# Nanobody mutations at the surface of an MPN domain

The nanobody covers a largely hydrophobic stretch of β-strands, together with the loops and helix ends around it, on an MPN domain-containing protein from Gammaproteobacteria.

Target sequence: MQHALANRQHETFAVLYLNNQHAILDMEELFQGTIDAASVYPREVVRHVLNKGAAAVILCHNHPSGSTQASQADIQITRRLQSALELIDVRVLDHLIVAGSHVVSFTEQGLM

Starting nanobody (VHH): EVQLVESGGGLVQAGGSLRLSCVASGIIIRITFNAWYRQPPGNERDWVATIVALYTGYADSVKGRFTVSRDNAKNTLYLQMNSLEPEDTATYYCWDGWNKIWGQGTLVTVSS

This is the structural model for those sequences.
């Protein structure tokens, strides 16, 4: 994850799929481009979550700029995905930002 | 080249403890998705524990006895196994979910 996302020239949004015990089911890169409400589609995340049989997810994206700051758009899309996935009993455990060799956790930052 | 190398297996009496290590090279273990699996003799490979971001998860059969952890400075994943039982006898494998790479395994034999 860190190496794959750290080398990207544009933002890439990925999802890690977990079961109820936190066994890892899969990881997929779903979207590319500026990460916001227009580029991250909750219906696609829901479709992939259901196909994997996931009970929980961890969201991840990179900042090609190297910034470790979560934007308002990052925060809003996280909340939107939480709301959508809650309706189907799937938890969003964290959202990770990869910026170069650095990783920032929304949970550690109090943003979730 | 991504590699995972397990060590620390061996013969131990029931009730004993072992610590398994998994040294990673070619990846940064801090943010990757890691797990321990085990393959008992004549059986399929079973999930044991997961570590990802701030989250850990354990199979019911090992909860309270096993602890997964990592040392980011040494790029090493650990499995602390306490109160070992003969049913814990297996080859233990370290797994990296991002690169989908397995280690070669380390044998743990628990005698009564």

Numbering is sequential along each chain rather than by an antibody scheme. All structures and effects on binding come from computation, not experiment. Each mutant is made from, and compared with, the best design so far, called the reference.

## F33P

The F33P variant is predicted to bind more strongly than the starting design. In CDR1, the phenylalanine lies against target L16 and M27, while proline keeps only L16. The contacts do not explain the gain, though proline may steady the loop. This mutant becomes the reference.

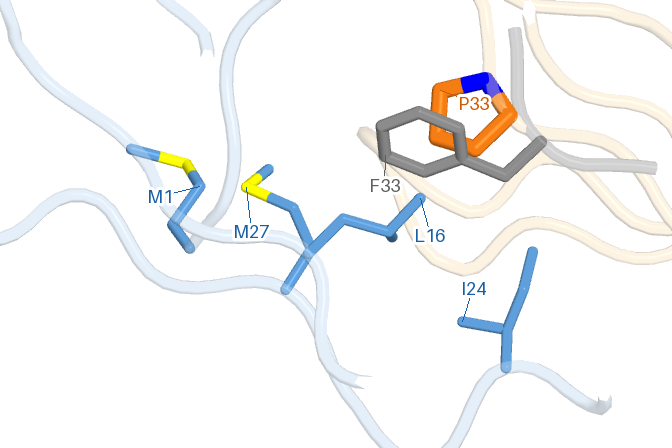
F33P beside target L16, I24 and M27, with the old side chain gray, the new one orange and target residues blue. These views use one predicted model apiece and draw its polar contacts as dashes; the text counts only contacts that most of the models share.

## N34D, T50V and Y55F

Applied together, N34D, T50V and Y55F are predicted to be very detrimental. No reliable pose emerges. In the reference, binder N34 only grazes target I24, but CDR2 residue T50 hydrogen-bonds to the backbone of target H22, and binder Y55 to target T107 and the L93 backbone. Removing both hydroxyls may cost these anchors, although the new charge could also be responsible. The reference stays.

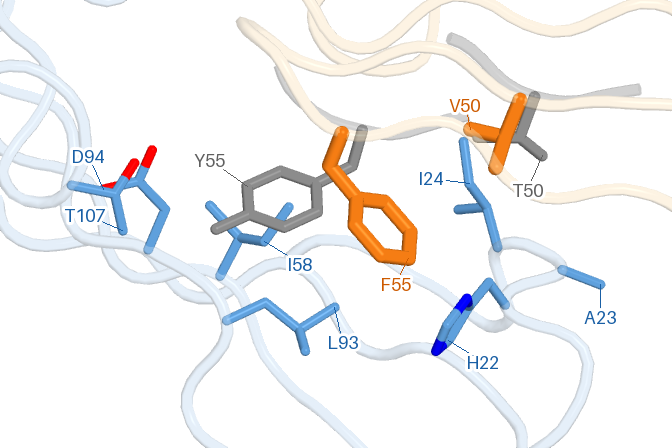
Y55F and T50V near target H22, I24, L93 and T107.

## Y55W and G57T

The binder with Y55W and G57T underperforms the reference in the prediction. Tryptophan still rests on target I58, L93 and D94, but trades the hydrogen bonds to L93 and T107 for bonding to D94. Binder T57 bonds to the target H22 backbone, while its neighbour T56 loses its bond to H22. Binder Y37 also reaches the target I24 backbone, suggesting a shifted fit. Neither mutation is kept.

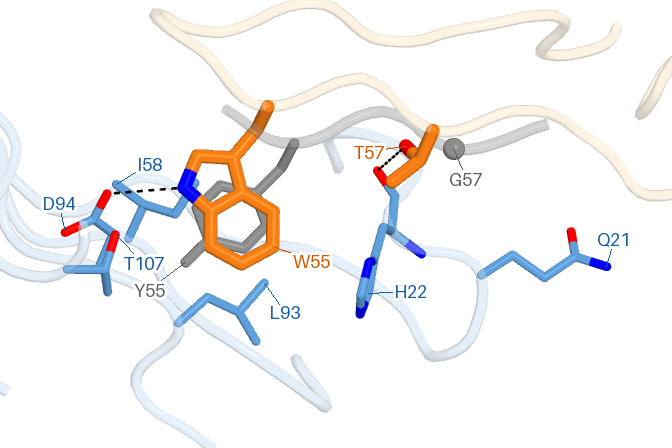
Y55W and G57T near target H22, I58, L93 and D94.

## Y55H and G97E

With Y55H and G97E, the binder is expected to bind more strongly than the reference. Histidine makes the same exchange as tryptophan, bonding to target D94 with a smaller, more polar ring. In CDR3, glycine hardly reaches the target, whereas glutamate lies along target I24, D26 and M27 and bonds to the M27 backbone. Filling this space may outweigh the repulsion from D26, but the mutations cannot be credited separately. Both enter the reference.

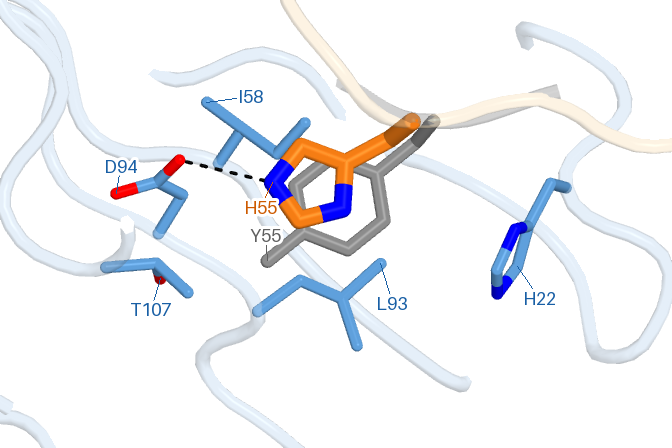
Y55H among target I58, L93, D94 and T107.

## P33W and E97W

The P33W/E97W variant appears, by computation, to bind far less strongly. Binder W33 extends beyond target L16 and M27 to C60 and L96, while W97 gives up glutamate's contacts with target M27. CDR1 residues I28 and I31 come away from target S101 and V103, so the large rings may be displacing the loop. The reference is unchanged.

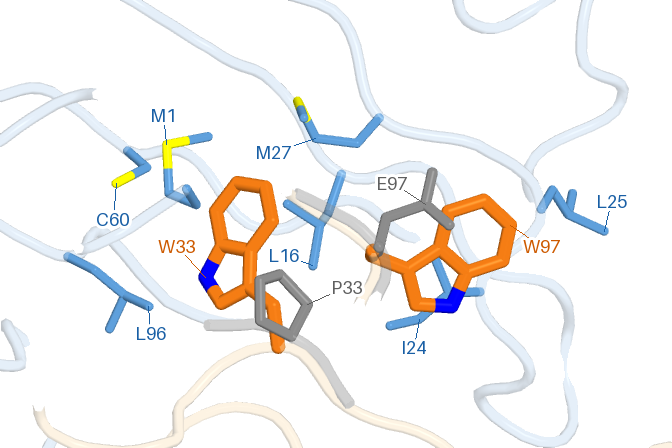
E97W and P33W near target L16, I24, M27, C60 and L96.

## A35M and G57R

A35M with G57R is predicted to harm binding severely. Binder A35 sits at the edge of target I24, and binder G57 just brushes target Q21 and H22. The long replacements may lack room, but the mutant has no trustworthy pose to show this. It is set aside.

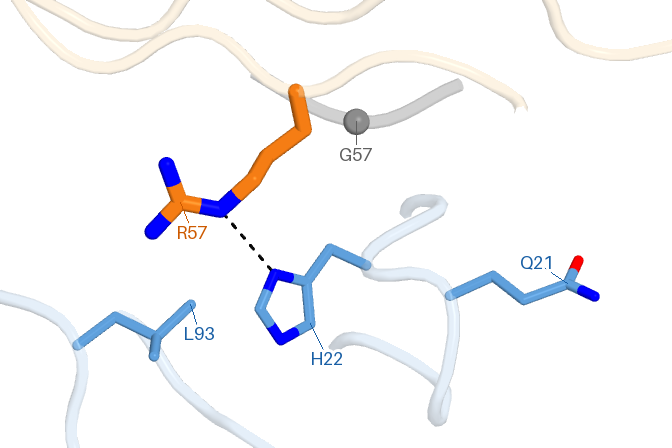
G57R near target Q21, H22 and L93.

## I28T

The binder with I28T matches the reference in predicted binding. Isoleucine in CDR1 leans on target S101, and the smaller threonine scarcely touches it, suggesting that this contact contributes little. The reference keeps I28.

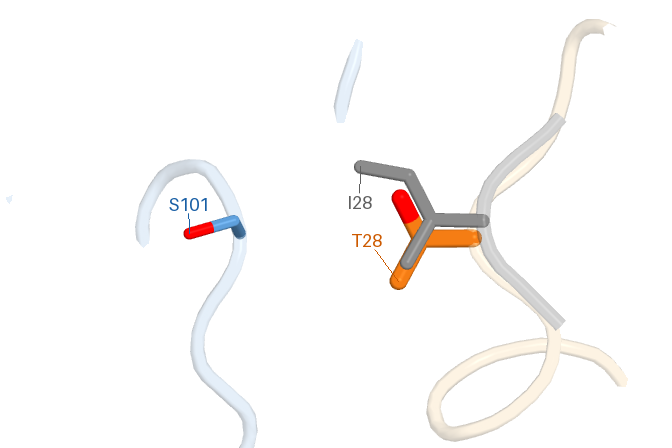
I28T beside target S101.

## R30S, V52P and N99T

Combining R30S, V52P and N99T gives much weaker computed binding. Serine loses the arginine's hydrogen bond to the target S101 backbone. Proline preserves valine's packing on target L16 and I58, but may distort the CDR2 backbone. Binder position 99 remains marginal, moving from target H3 to M1. The cause is unresolved, and none is retained.

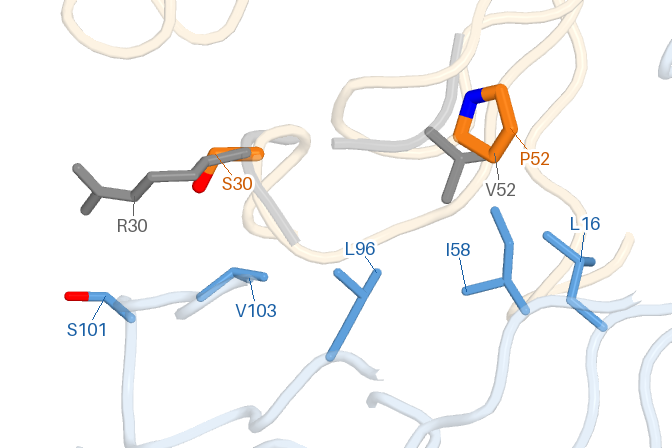
V52P and R30S near target L16, I58, S101 and V103.

## T56I

The T56I variant is modelled to bind about as strongly as the reference. This CDR2 position bonds to target H22 through its own backbone both before and after, which probably explains why the side chain matters little. T56 stays.

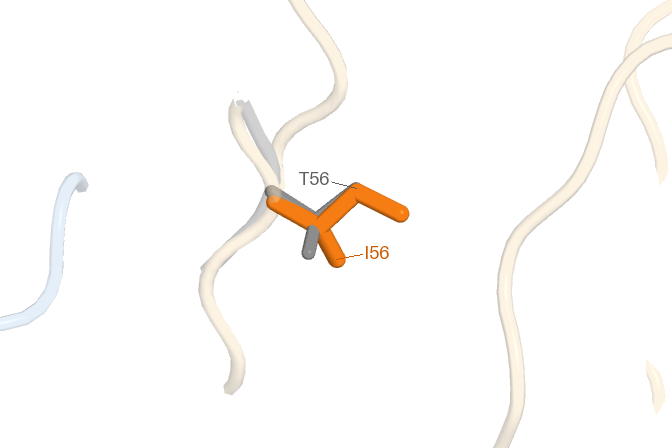
T56I, with no target residue close enough to be drawn.

## R30L, V52K and E97V

Together, R30L, V52K and E97V are predicted to be highly detrimental. The complex cannot be placed with confidence. Leucine and valine lack the polar groups with which binder R30 and E97 can bond to the backbones of target S101 and M27. Lysine brings a charge to where binder V52 meets hydrophobic target L16 and I58, a plausible but unproven cause. The reference stands.

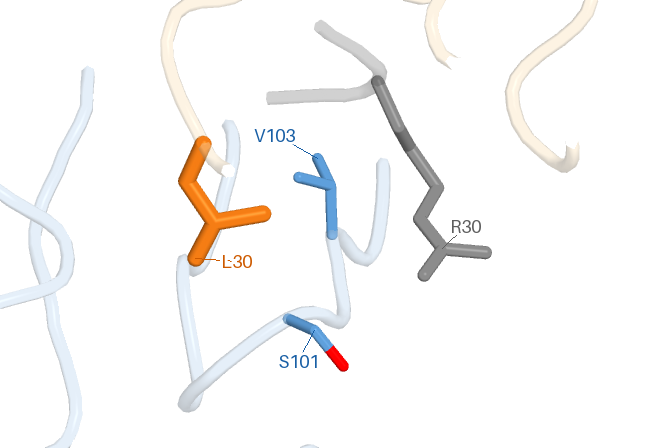
R30L, laid onto the reference's pose, near target S101 and V103.

## I31P, T50I and E97V

The binder with I31P, T50I and E97V falls far short of the reference in the prediction. Proline still meets target V103. Both I50 and V97 of the binder retain contact with target I24, but lose the hydrogen bonds to the H22 and M27 backbones, respectively. The salt bridge from binder K100 to target D26 also disappears. These polar losses may account for the drop, and the mutant is discarded.

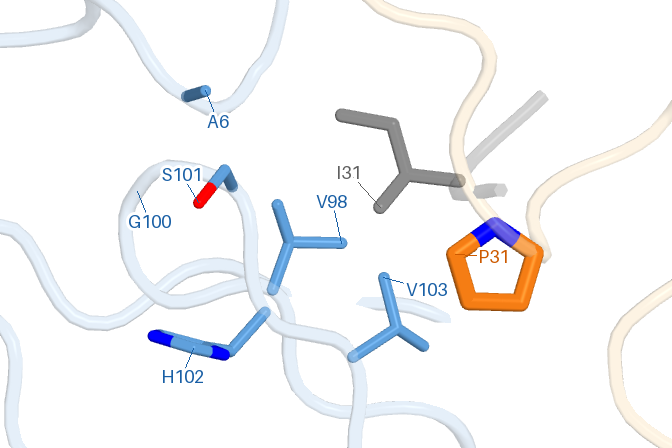
I31P near target V98, S101 and V103.

## L54R, E97F and W98H

With L54R, E97F and W98H, computed binding is weaker. Arginine, like leucine, rests against target E108 and forms no salt bridge. Phenylalanine covers the same residues as glutamate, without bonding to the target M27 backbone. Histidine bonds to the backbones of target M1 and A4 but gives up tryptophan's packing on H3, L5 and M27, possibly a poor trade on a hydrophobic patch. None is carried forward.

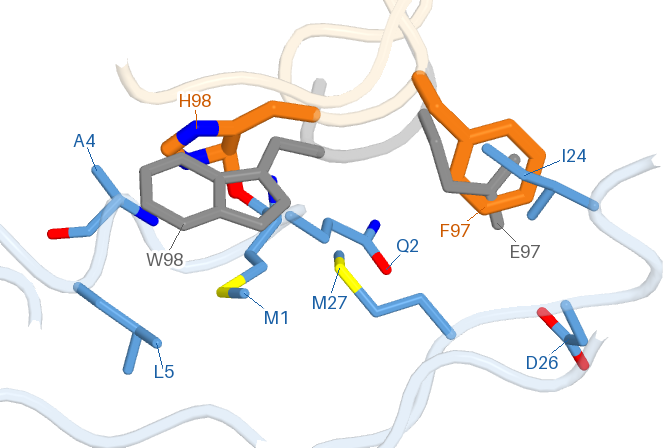
W98H and E97F near target M1, A4, I24 and M27.

## A59T

The A59T variant seems, in the model, to bind about as well as the reference. Either side chain at this CDR2 position only skims target Q21, so little changes. A59 remains.

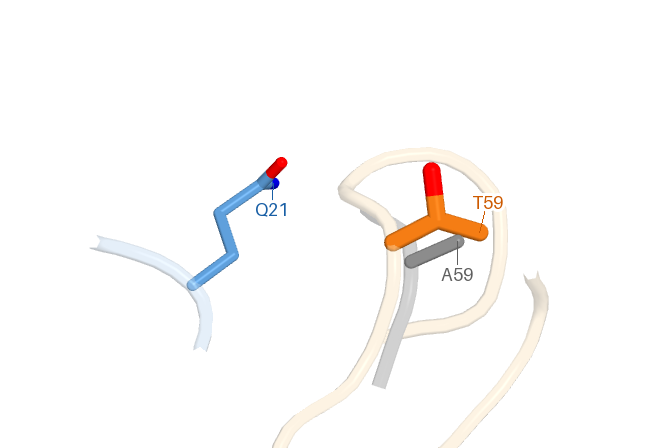
A59T beside target Q21.

## I28T, I31N and W98F

Applied as a set, I28T, I31N and W98F are predicted to benefit binding. Binder T28 leaves target S101 and bonds through its backbone to target H3. Asparagine keeps isoleucine's packing on target V103 and adds hydrogen bonds to that residue's backbone and to E108, which also gains a salt bridge from binder R30.

Phenylalanine keeps target H3 and M27 but exchanges A4 and L5 for C60 and V98, perhaps seating better on the strands. Binder E97 gains packing on target L16 and loses it on D26. I28T alone made no predicted difference, so the gain probably involves the other mutations. All three join the reference.

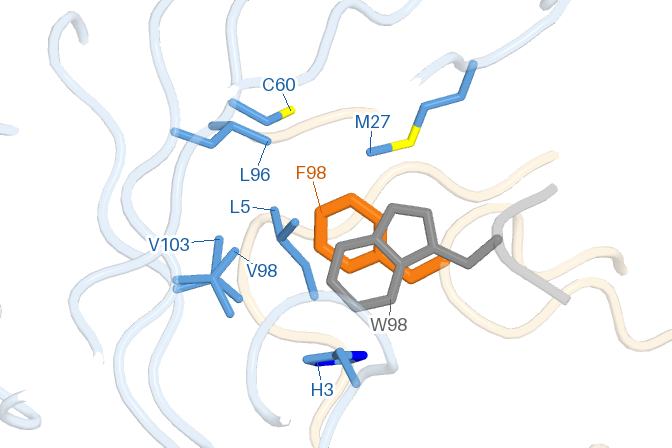
W98F among target H3, M27, C60 and V98.

## T28N

The binder with T28N equals the reference in predicted binding. Its bond to target H3 uses the binder's backbone and survives the swap. T28 is retained.

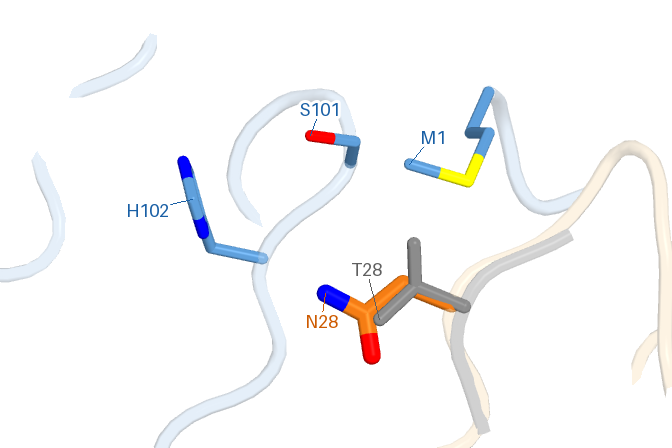
T28N near target M1, S101 and H102.

## T56I and G57N

With T56I and G57N, the binder is expected to bind as strongly as the reference. Binder position 56 loses its backbone bond to target H22, while N57 packs against and bonds to that histidine, which glycine only brushes. The changes may offset each other. Neither is adopted.

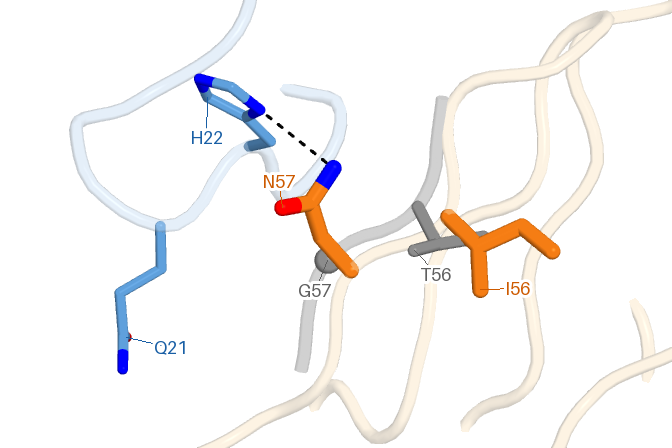
G57N and T56I near target Q21 and H22.

## T50V and G57H

The T50V/G57H variant is predicted to bind less strongly. Valine keeps target I24 but has no hydroxyl for the H22 backbone. Binder H57 bonds to target H22 as T56 lets go, while binder V52 and F98 lose target L16 and C60. A similar handover at H22 is tolerated with G57N, which casts suspicion on T50V, though histidine's bulk may contribute. The reference holds.

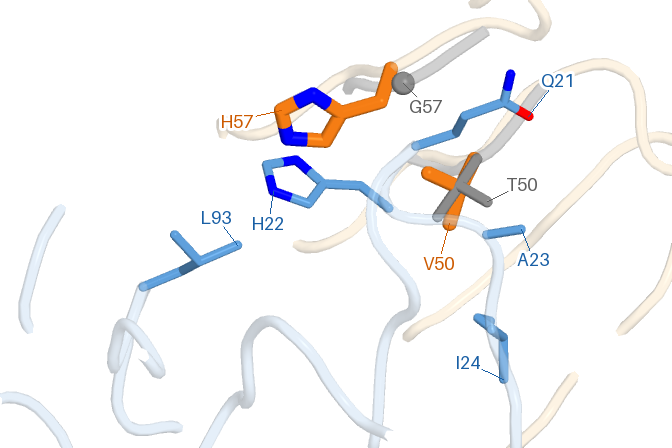
T50V and G57H near target Q21, H22 and I24.

## T28N and N31G

T28N with N31G is predicted to be neutral for binding. Glycine loses the hydrogen bonds to target V103 and E108, and binder R30 loses its salt bridge to E108. Binder N28 keeps its bond to target H3 and now packs on S101 and bonds to its backbone. Either this compensates, or the N31 network matters less than it appears to. The reference is kept.

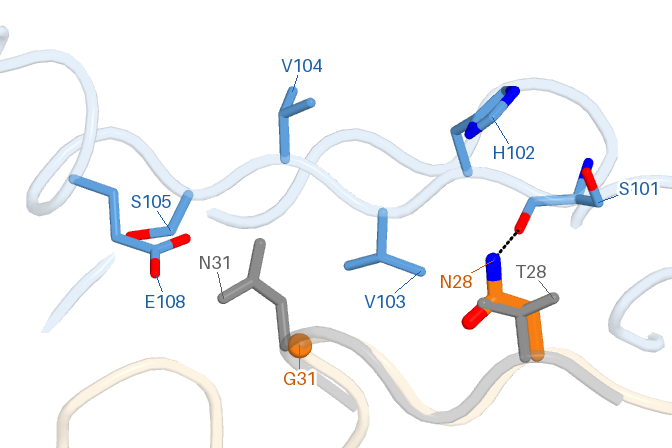
N31G and T28N near target S101, V103 and E108.

## Final design

The best design carries I28T, I31N, F33P, Y55H, G97E and W98F. It has a confidently modelled interface and is predicted to bind far better than the starting nanobody.

Final sequence: EVQLVESGGGLVQAGGSLRLSCVASGITIRNTPNAWYRQPPGNERDWVATIVALHTGYADSVKGRFTVSRDNAKNTLYLQMNSLEPEDTATYYCWDEFNKIWGQGTLVTVSS

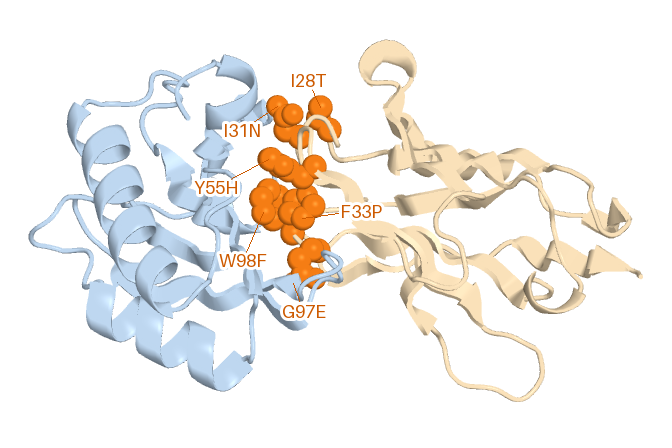
The final complex, with the target pale blue, the binder pale orange and side chains that differ from the start as orange spheres.

## What the target asks of a binder

The predictions favor moderately sized nonpolar side chains over the target's strands: binder P33 and V52 on target L16, V52 also on I58, and F98 on M27, C60 and V98. Binder E97 lies across target L16, I24 and M27. Every mutant replacing it fares worse, though each carries other mutations too.

Around this core, the predictions favor polar partners. Binder T50 bonds to the target H22 backbone, H55 to target L93 and D94, and framework D60 to target Q21, beside the packing of binder W47. Binder R30 and N31 engage target E108, although that network appears replaceable. Binder positions 28, 56 and 59 tolerate the substitutions tried.

Changes to avoid, all inferred from combined mutations, are removing the hydroxyl at binder position 50, placing charge or proline at 52, replacing R30, putting large rings at 33 and 97, and pairing long side chains at 35 and 57.